# Designing a minibinder against an immunity protein 35 domain

The target was an immunity protein 35 domain-containing protein from Flavobacteriales.

Target sequence: MAISKKGLRKIIVENHKFYWKFSGKIIVTSEEIKNGHLTVDFGWYDIWLYVNDKENRPPDFEPKIVTPKFVSESISYALNQGWEEGKALLEFRNGNYTMNK

Starting binder, 81 residues: SENRREAVEILRETVEALEKLGFVPPSALEKADKEIREAKSPEAIVVLAVKWAHDNAPYDAPEVYKVLYRGVKLLQRWEAQ

A model of the two together, with the target as the first chain:
Amino acid sequence: MAISKKGLRKIIVENHKFYWKFSGKIIVTSEEIKNGHLTVDFGWYDIWLYVNDKENRPPDFEPKIVTPKFVSESISYALNQGWEEGKALLEFRNGNYTMNK
Amino acid sequence: SENRREAVEILRETVEALEKLGFVPPSALEKADKEIREAKSPEAIVVLAVKWAHDNAPYDAPEVYKVLYRGVKLLQRWEAQ
Repeated sequence: MAISKKGLRKIIVENHKFYWKFSGKIIVTSEEIKNGHLTVDFGWYDIWLYVNDKENRPPDFEPKIVTPKFVSESISYALNQGWEEGKALLEFRNGNYTMNK
Repeated sequence: SENRREAVEILRETVEALEKLGFVPPSALEKADKEIREAKSPEAIVVLAVKWAHDNAPYDAPEVYKVLYRGVKLLQRWEAQ
């Protein structure tokens, strides 16, 4: 899904400008990273569905608040793991990041 | 009951957070209070709080979702009893 202008936020990480939004996953783009597109999947589940569709609840639902600090930490991790261009997928589970290509 | 009191706190705090952030008008709390009086269970009140956020706030509104996650923990506790 394209980043909507309502959800677009600017963030500076390690002297680089990024834009991000949240729509079930954190989506990060950058004009400074060639075709830069980072997705952060932290196992988010829609609380609306949680309360209204009990039969399809994930068994290990752990609510997590999306904050600029978490977004910044996620971007920094990806950069440290060598995200220099293109697409990257970052998973966050049990306090740990795993980067996939 | 104690469960109802806890649920009311969740709903009212949710609507207050939405108002402070500009997502709902100041009159929203009066509507929420009416919903509280008409609600049939503490669970229904927490579900109303989730509905208020669903209808009015983006998913990246931490001040709102902080309250809602406390509400989810109440639901989980009540279901485990």

The binder met the target through helices 3 and 4 and the loop between them. Helix 3 lay against target Ile47, Trp48 and Val51. The loop reached target Arg9, Trp20, Phe22, Trp44 and Asp46, while helix 4 ran along target Ile47, Tyr50, Arg57, Phe61 and Pro63 to Ile65.

All structures and binding changes were computed, and none was confirmed by measurement. Each variant was built on the best design so far, called the incumbent, and all substitutions refer to the binder.

## 1. L18M, E19I and L48A

Binder Leu18 and Glu19 in helix 1 and Leu48 in helix 3 had no lasting contact with the target. For this binder, the three substitutions were predicted to help binding, and the variant became the incumbent.

The new residues also stayed clear of the target, although binder Pro62 now rested on target Thr67. The effect was presumably indirect, and the contacts did not explain it.

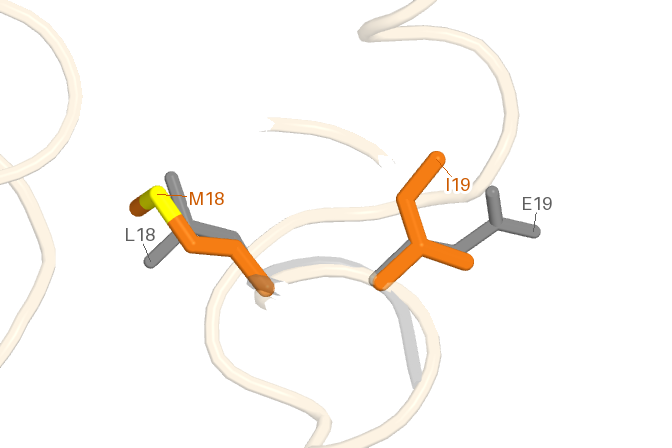
L18M and E19I, with no target residue near enough to draw; close-ups show old side chains in gray, new ones in orange and target residues in blue. These views use one predicted model apiece and draw its polar contacts as dashes; some don't hold up in repeat predictions, and the text doesn't count them.

## 2. H54M and K66R

Binder His54 in helix 3 lay against target Trp48, and binder Lys66 in helix 4 against target Ile65. Edited this way, the binder was expected to bind much less strongly.

No reliable complex emerged. Methionine may have been a poor substitute for a flat ring beside tryptophan, but the arginine could also have contributed.

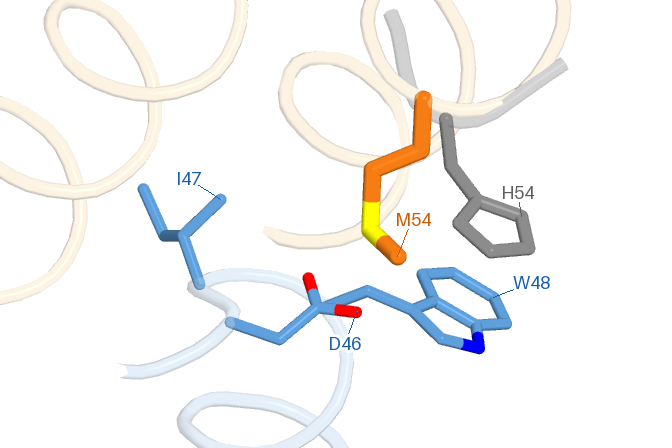
H54M overlaid on the earlier pose, with target Asp46, Ile47 and Trp48.

## 3. H54Y and Y59R

Binder His54 touched target Trp48. In the loop, binder Tyr59 nestled against target Phe22, Trp44 and Asp46, hydrogen-bonding to the aspartate. Benchmarked against the incumbent, the variant ranked lower for predicted binding.

Binder Tyr54 kept the Trp48 contact, and binder Gln76 gained a hydrogen bond to the target Phe61 backbone. Binder Arg59, however, held no stable contact, making the loss of Tyr59 the likelier cause.

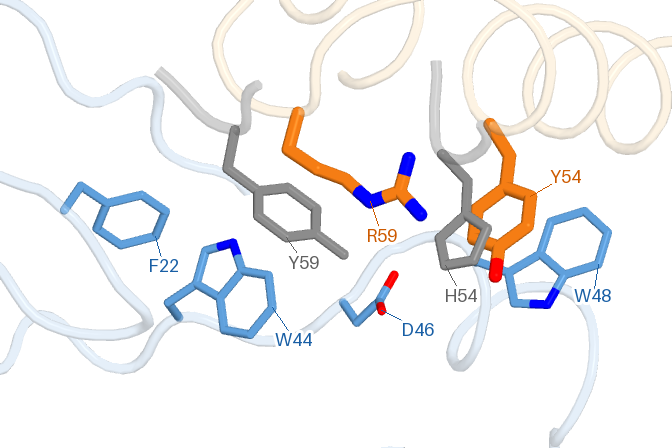
Y59R and H54Y with target Phe22, Trp44, Asp46 and Trp48.

## 4. D60N and Y65W

Binder Asp60, in the loop, formed a salt bridge with target Arg9 and touched target Trp20 and Val66. Binder Tyr65 in helix 4 leaned on target Ile47. The pair was predicted to hinder binding.

Binder Trp65 still met Ile47, but Asn60 only grazed its former partners, and the contacts with target Asp46 and Ile65 thinned. Removing the charge opposite Arg9 plausibly loosened the loop.

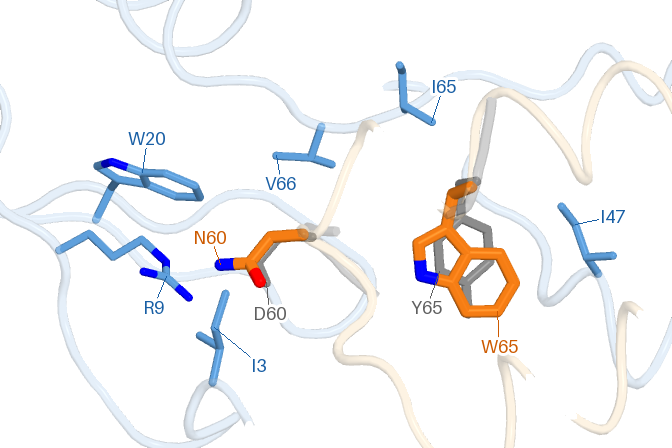
D60N and Y65W with target Arg9, Trp20, Ile47 and Val66.

## 5. L68R and Q76H

In helix 4, binder Leu68 brushed target Ile47, and binder Gln76 hydrogen-bonded to target Tyr50. With both substitutions, the binder was expected to bind far more weakly.

The model found no dependable placement. A charge beside hydrophobic Ile47, or a ring unable to reproduce glutamine's hydrogen bond, might have been responsible.

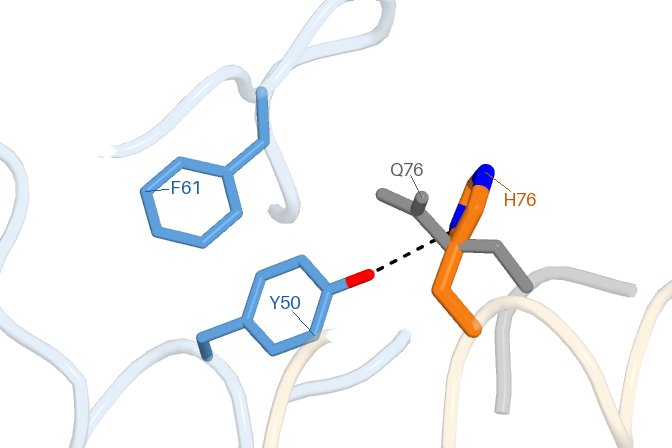
Q76H with target Tyr50 and Phe61.

## 6. Y59D and L68Q

Binder Tyr59 engaged target Phe22, Trp44 and Asp46, while binder Leu68 skimmed target Ile47. Against the incumbent, this variant ranked far lower for predicted binding.

Binder Asp59 reached only Phe22, and Gln68 remained marginal. Binder Tyr65 and Tyr69 both left Ile47, and Pro62 left target Thr67. Aspartate probably offered too little surface and risked repulsion from target Asp46.

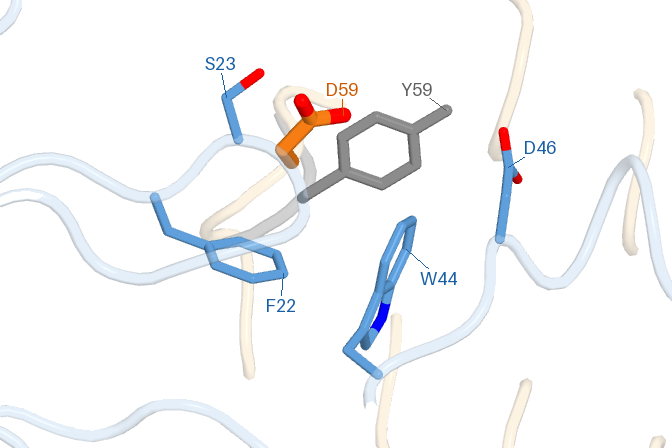
Y59D with target Phe22, Trp44 and Asp46.

## 7. Y59N, Y69T and L75W

Besides Tyr59 and its aromatic partners, this variant changed two helix 4 residues: binder Tyr69, spanning target Ile47, Pro63 and Ile65, and binder Leu75, grazing target Val51. The combination was predicted to hinder binding severely.

Binder Asn59 kept target Phe22 and Trp44 but lost Asp46, and binder Thr69 kept only Pro63. New packing of binder Trp75 on Val51 and binder Asp60 on Phe22 apparently could not compensate.

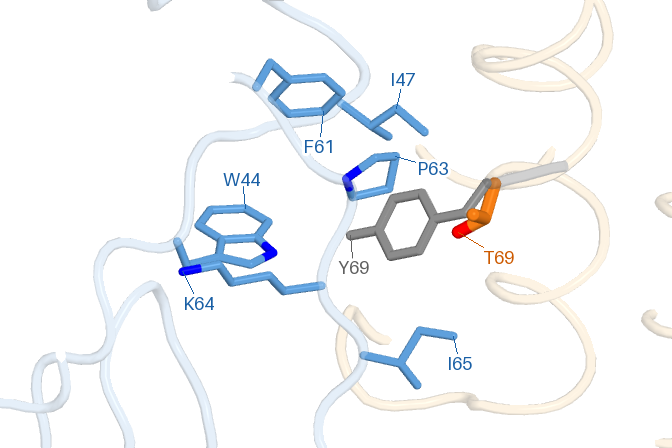
Y69T with target Ile47, Pro63 and Ile65.

## 8. Y65W and L68F

Binder Tyr65 rested on target Ile47, which binder Leu68 touched lightly. With both enlarged, the binder was expected to bind much less strongly.

No trustworthy pose resulted. Trp65 had been accommodated in variant 4, so the phenylalanine, or the combined bulk, may have crowded Ile47.

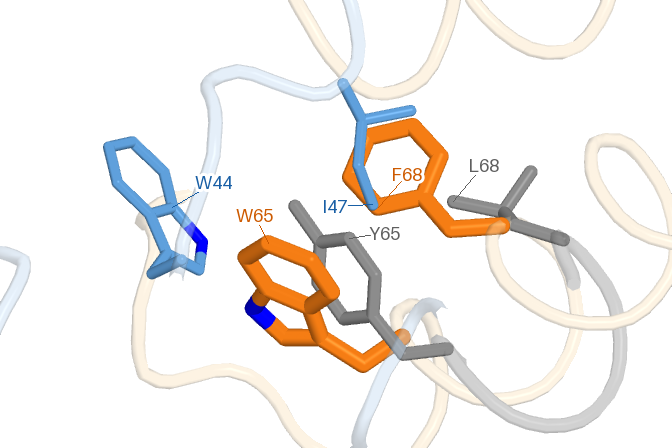
Y65W and L68F with target Trp44 and Ile47.

## 9. H54Y and Y69V

Binder His54 met target Trp48, and binder Tyr69 covered target Ile47, Pro63 and Ile65. The variant ranked above the incumbent for predicted binding and replaced it.

The pose shifted. Binder Tyr54 retained Trp48 and added a hydrogen bond, involving backbone, with target Lys5, while binder Val69 kept Pro63 and Ile65. Binder Tyr65 moved from target Ile47 to Ile65, and binder Val72 and Asp60 gained packing on target Pro63 and Arg9, respectively. The compact valine may have let helix 4 settle better, though neither substitution was tested alone.

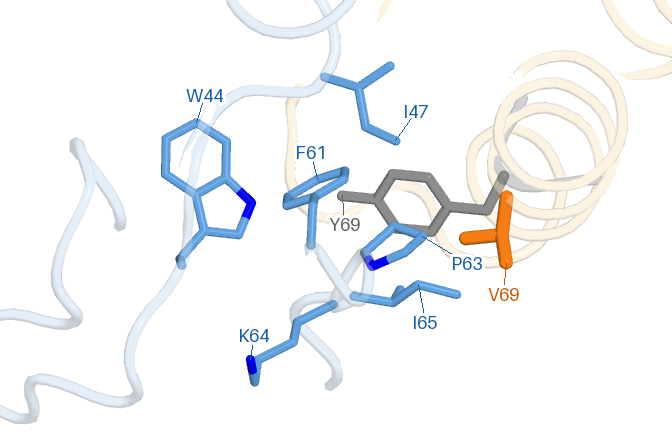
Y69V with target Ile47, Pro63 and Ile65.

## 10. Y54F and Q76V

Binder Tyr54 contacted target Lys5 and Trp48. Binder Gln76 now hydrogen-bonded to both target Tyr50 and the target Phe61 backbone. These substitutions were predicted to hinder binding greatly.

The binder could not be placed with confidence. Both changes removed polar groups, and valine's side chain could make neither of glutamine's bonds, a plausible cost.

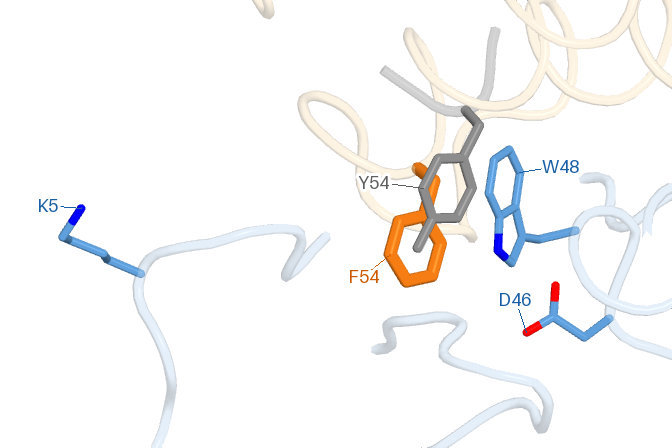
Y54F with target Lys5, Asp46 and Trp48.

## 11. Y59W and E79N

Binder Tyr59 touched target Lys5, Phe22, Trp44 and Asp46, while binder Glu79 in helix 4 formed a salt bridge with target Arg57. So edited, the binder was expected to bind far less strongly.

Binder Trp59 kept only Phe22, Asn79 scarcely reached Arg57, and binder Asp60 left target Trp20 and Val66. Binder Tyr54 picked up a hydrogen bond to Asp46, seemingly too little compensation. Aromatic character alone did not appear sufficient at position 59.

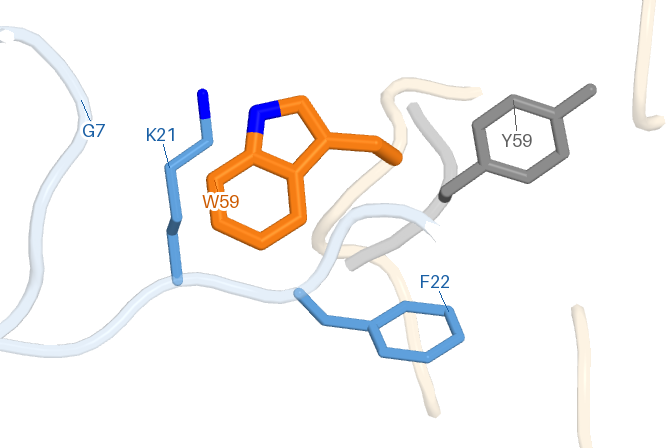
Y59W with target Gly7, Lys21 and Phe22, the old binder overlaid on the new pose.

## 12. Y54H and D55F

Binder Tyr54 engaged target Lys5 and Trp48, whereas its helix 3 neighbor Asp55 had no persistent contact. The variant ranked higher for predicted binding and became the incumbent.

The restored His54 gave up the Lys5 bond but kept Trp48, and binder Phe55 joined it there. A second ring covering the tryptophan was the likely gain, although the reversion might also have contributed.

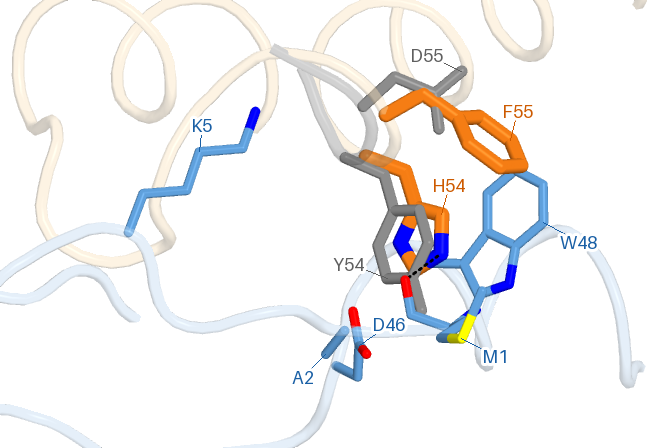
Y54H and D55F with target Lys5, Asp46 and Trp48.

## 13. Y59E and V69R

Binder Tyr59 held target Phe22, Trp44 and Asp46, and binder Val69 sat on target Pro63. The two substitutions were predicted to hinder binding sharply.

Binder Arg69 traded Pro63 for target Ile65 and a salt bridge with target Glu62. Binder Glu59 retained only Phe22, while binder Asp60 and Tyr65 lost target Val66 and Ile65, respectively. As in variant 6, an acid probably suited the Asp46 neighborhood poorly.

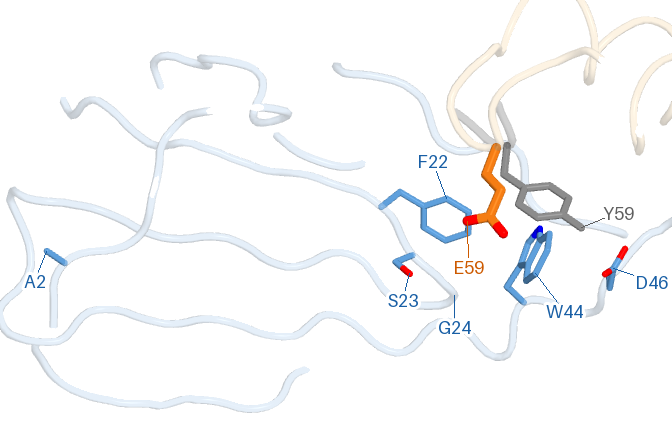
Y59E with target Phe22, Trp44 and Asp46.

## 14. H54F and Y59A

Binder His54 adjoined target Trp48, and binder Tyr59 bridged target Phe22, Trp44 and Asp46. With both replaced, the binder was expected to bind much more weakly.

No convincing arrangement was found. Alanine removed both the ring and the hydroxyl, which could have sufficed, leaving the role of phenylalanine unclear.

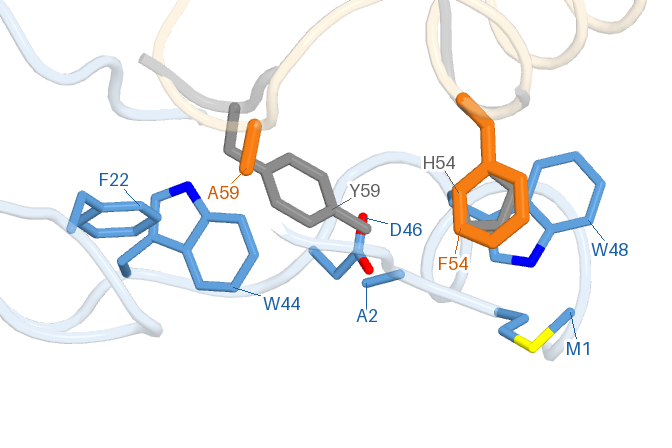
Y59A and H54F overlaid on the earlier pose, with target Phe22, Trp44, Asp46 and Trp48.

## 15. N56Q, V72Y and E79Q

Binder Asn56 in helix 3 had no regular partner. In helix 4, binder Val72 sat among target Ile47, Tyr50, Phe61 and Pro63, and Glu79 paired with target Arg57. The variant ranked far below the incumbent for predicted binding.

Its placement was unreliable. Tyrosine probably overfilled the valine's pocket, and glutamine removed the charge facing Arg57.

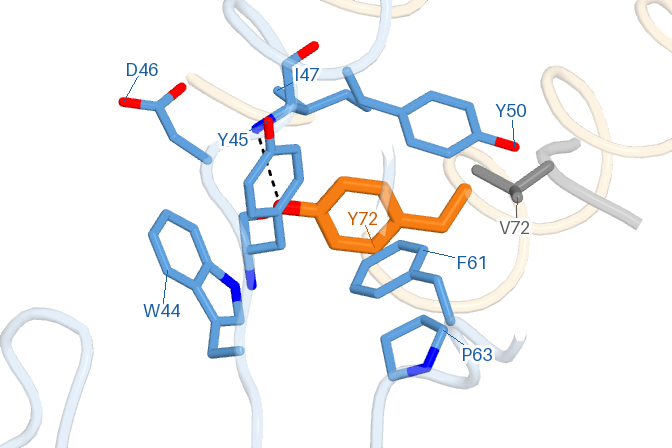
V72Y with target Ile47, Tyr50, Phe61 and Pro63.

## 16. H54F and N56D

Binder His54 touched target Trp48, while binder Asn56 made no stable contact. For this binder, the pair was predicted to hinder binding greatly.

Again no dependable pose emerged, as in every variant with Phe54. Histidine and tyrosine both carry polar groups, so this position may have needed a polar ring, though the added charge at 56 could also have mattered.

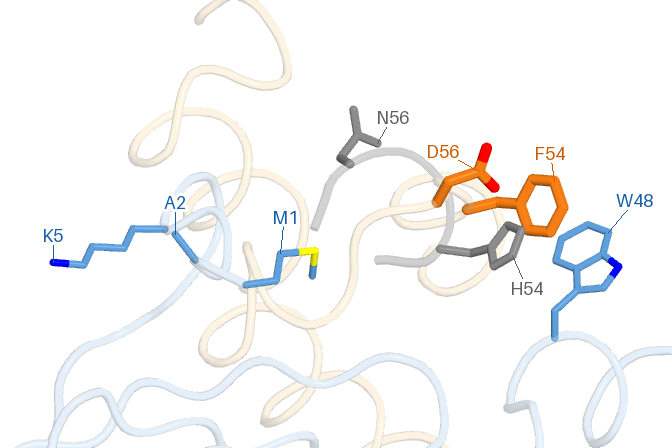
H54F and N56D with target Lys5 and Trp48.

## 17. H54M and Q76W

Binder His54 lay on target Trp48, and binder Gln76 bonded to target Tyr50 and the Phe61 backbone. Edited at both sites, the binder was expected to bind far less strongly.

The complex was too uncertain to interpret. Methionine lacked the polar ring, and tryptophan was probably ill-shaped for glutamine's paired hydrogen bonds.

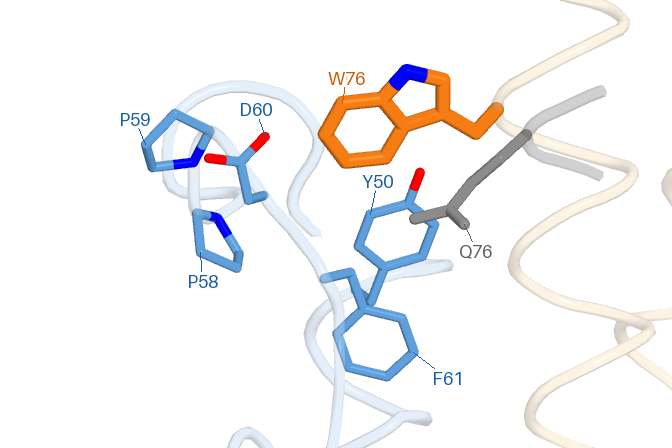
Q76W with target Tyr50 and Phe61.

## 18. V50R, K51H and V69S

In helix 3, binder Val50 fitted against target Ile47, Trp48 and Val51, and binder Lys51 ran along Trp48. Binder Val69 touched target Pro63. Against the incumbent, the variant ranked far lower for predicted binding.

No credible pose was obtained. Forcing arginine into a hydrophobic cluster seemed the likeliest cause, though the other changes might also have cost packing.

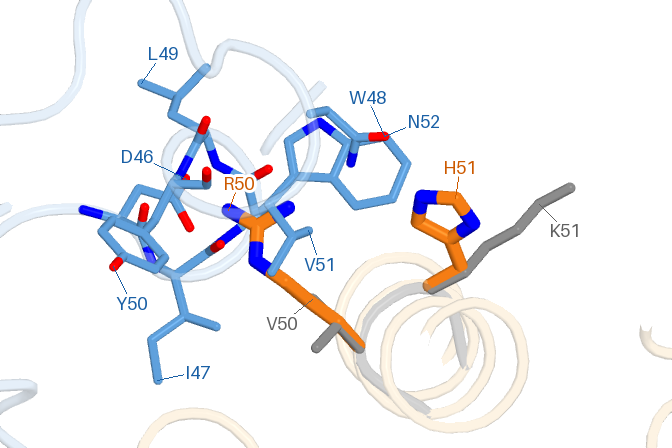
V50R and K51H overlaid on the earlier pose, with target Ile47, Trp48 and Val51.

## The resulting design

Variant 12 was the best overall, carrying L18M, E19I, L48A, D55F and Y69V. It ranked far above the start for predicted binding, with a confidently modelled interface.

Final sequence: SENRREAVEILRETVEAMIKLGFVPPSALEKADKEIREAKSPEAIVVAAVKWAHFNAPYDAPEVYKVLVRGVKLLQRWEAQ

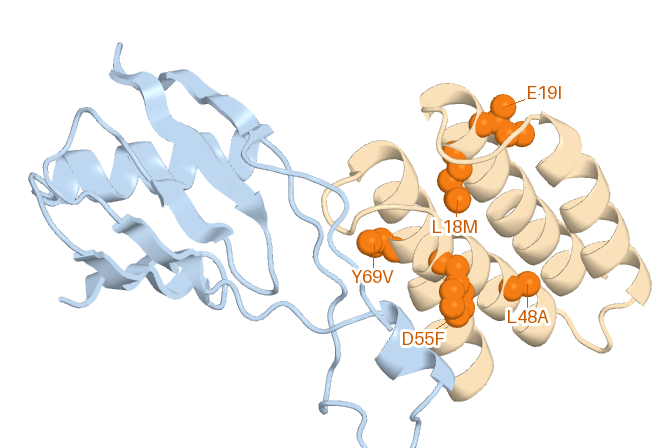
The final complex, with the target in pale blue, the binder in pale orange and side chains that differ from the start as orange spheres.

## What this target wants

Because substitutions always came in groups, preferences at single positions remain inferences.

On helix 3, the predictions favored small hydrophobic residues, binder Val47 and Val50, against the target helix bearing Ile47 and Val51. They also favored surrounding target Trp48 with binder Lys51, a polar ring at 54 and phenylalanine at 55.

In the loop, they favored binder Tyr59, whose ring met target Phe22 and Trp44 and which hydrogen-bonded to target Asp46. Every variant replacing it ranked lower. Beside it, they favored an acid at 60 facing target Arg9.

On helix 4, they favored binder Tyr65 on target Ile65 and compact valines at 69 and 72 near target Pro63. Binder Gln76 supplied hydrogen bonds to target Tyr50 and Phe61, while binder Lys73 and Glu79 paired with target Glu62 and Arg57.

The predictions argued against added bulk or charge at binder positions 50, 68 and 72, methionine or phenylalanine at 54, replacing Tyr59 or Gln76, and neutralizing Asp60 or Glu79.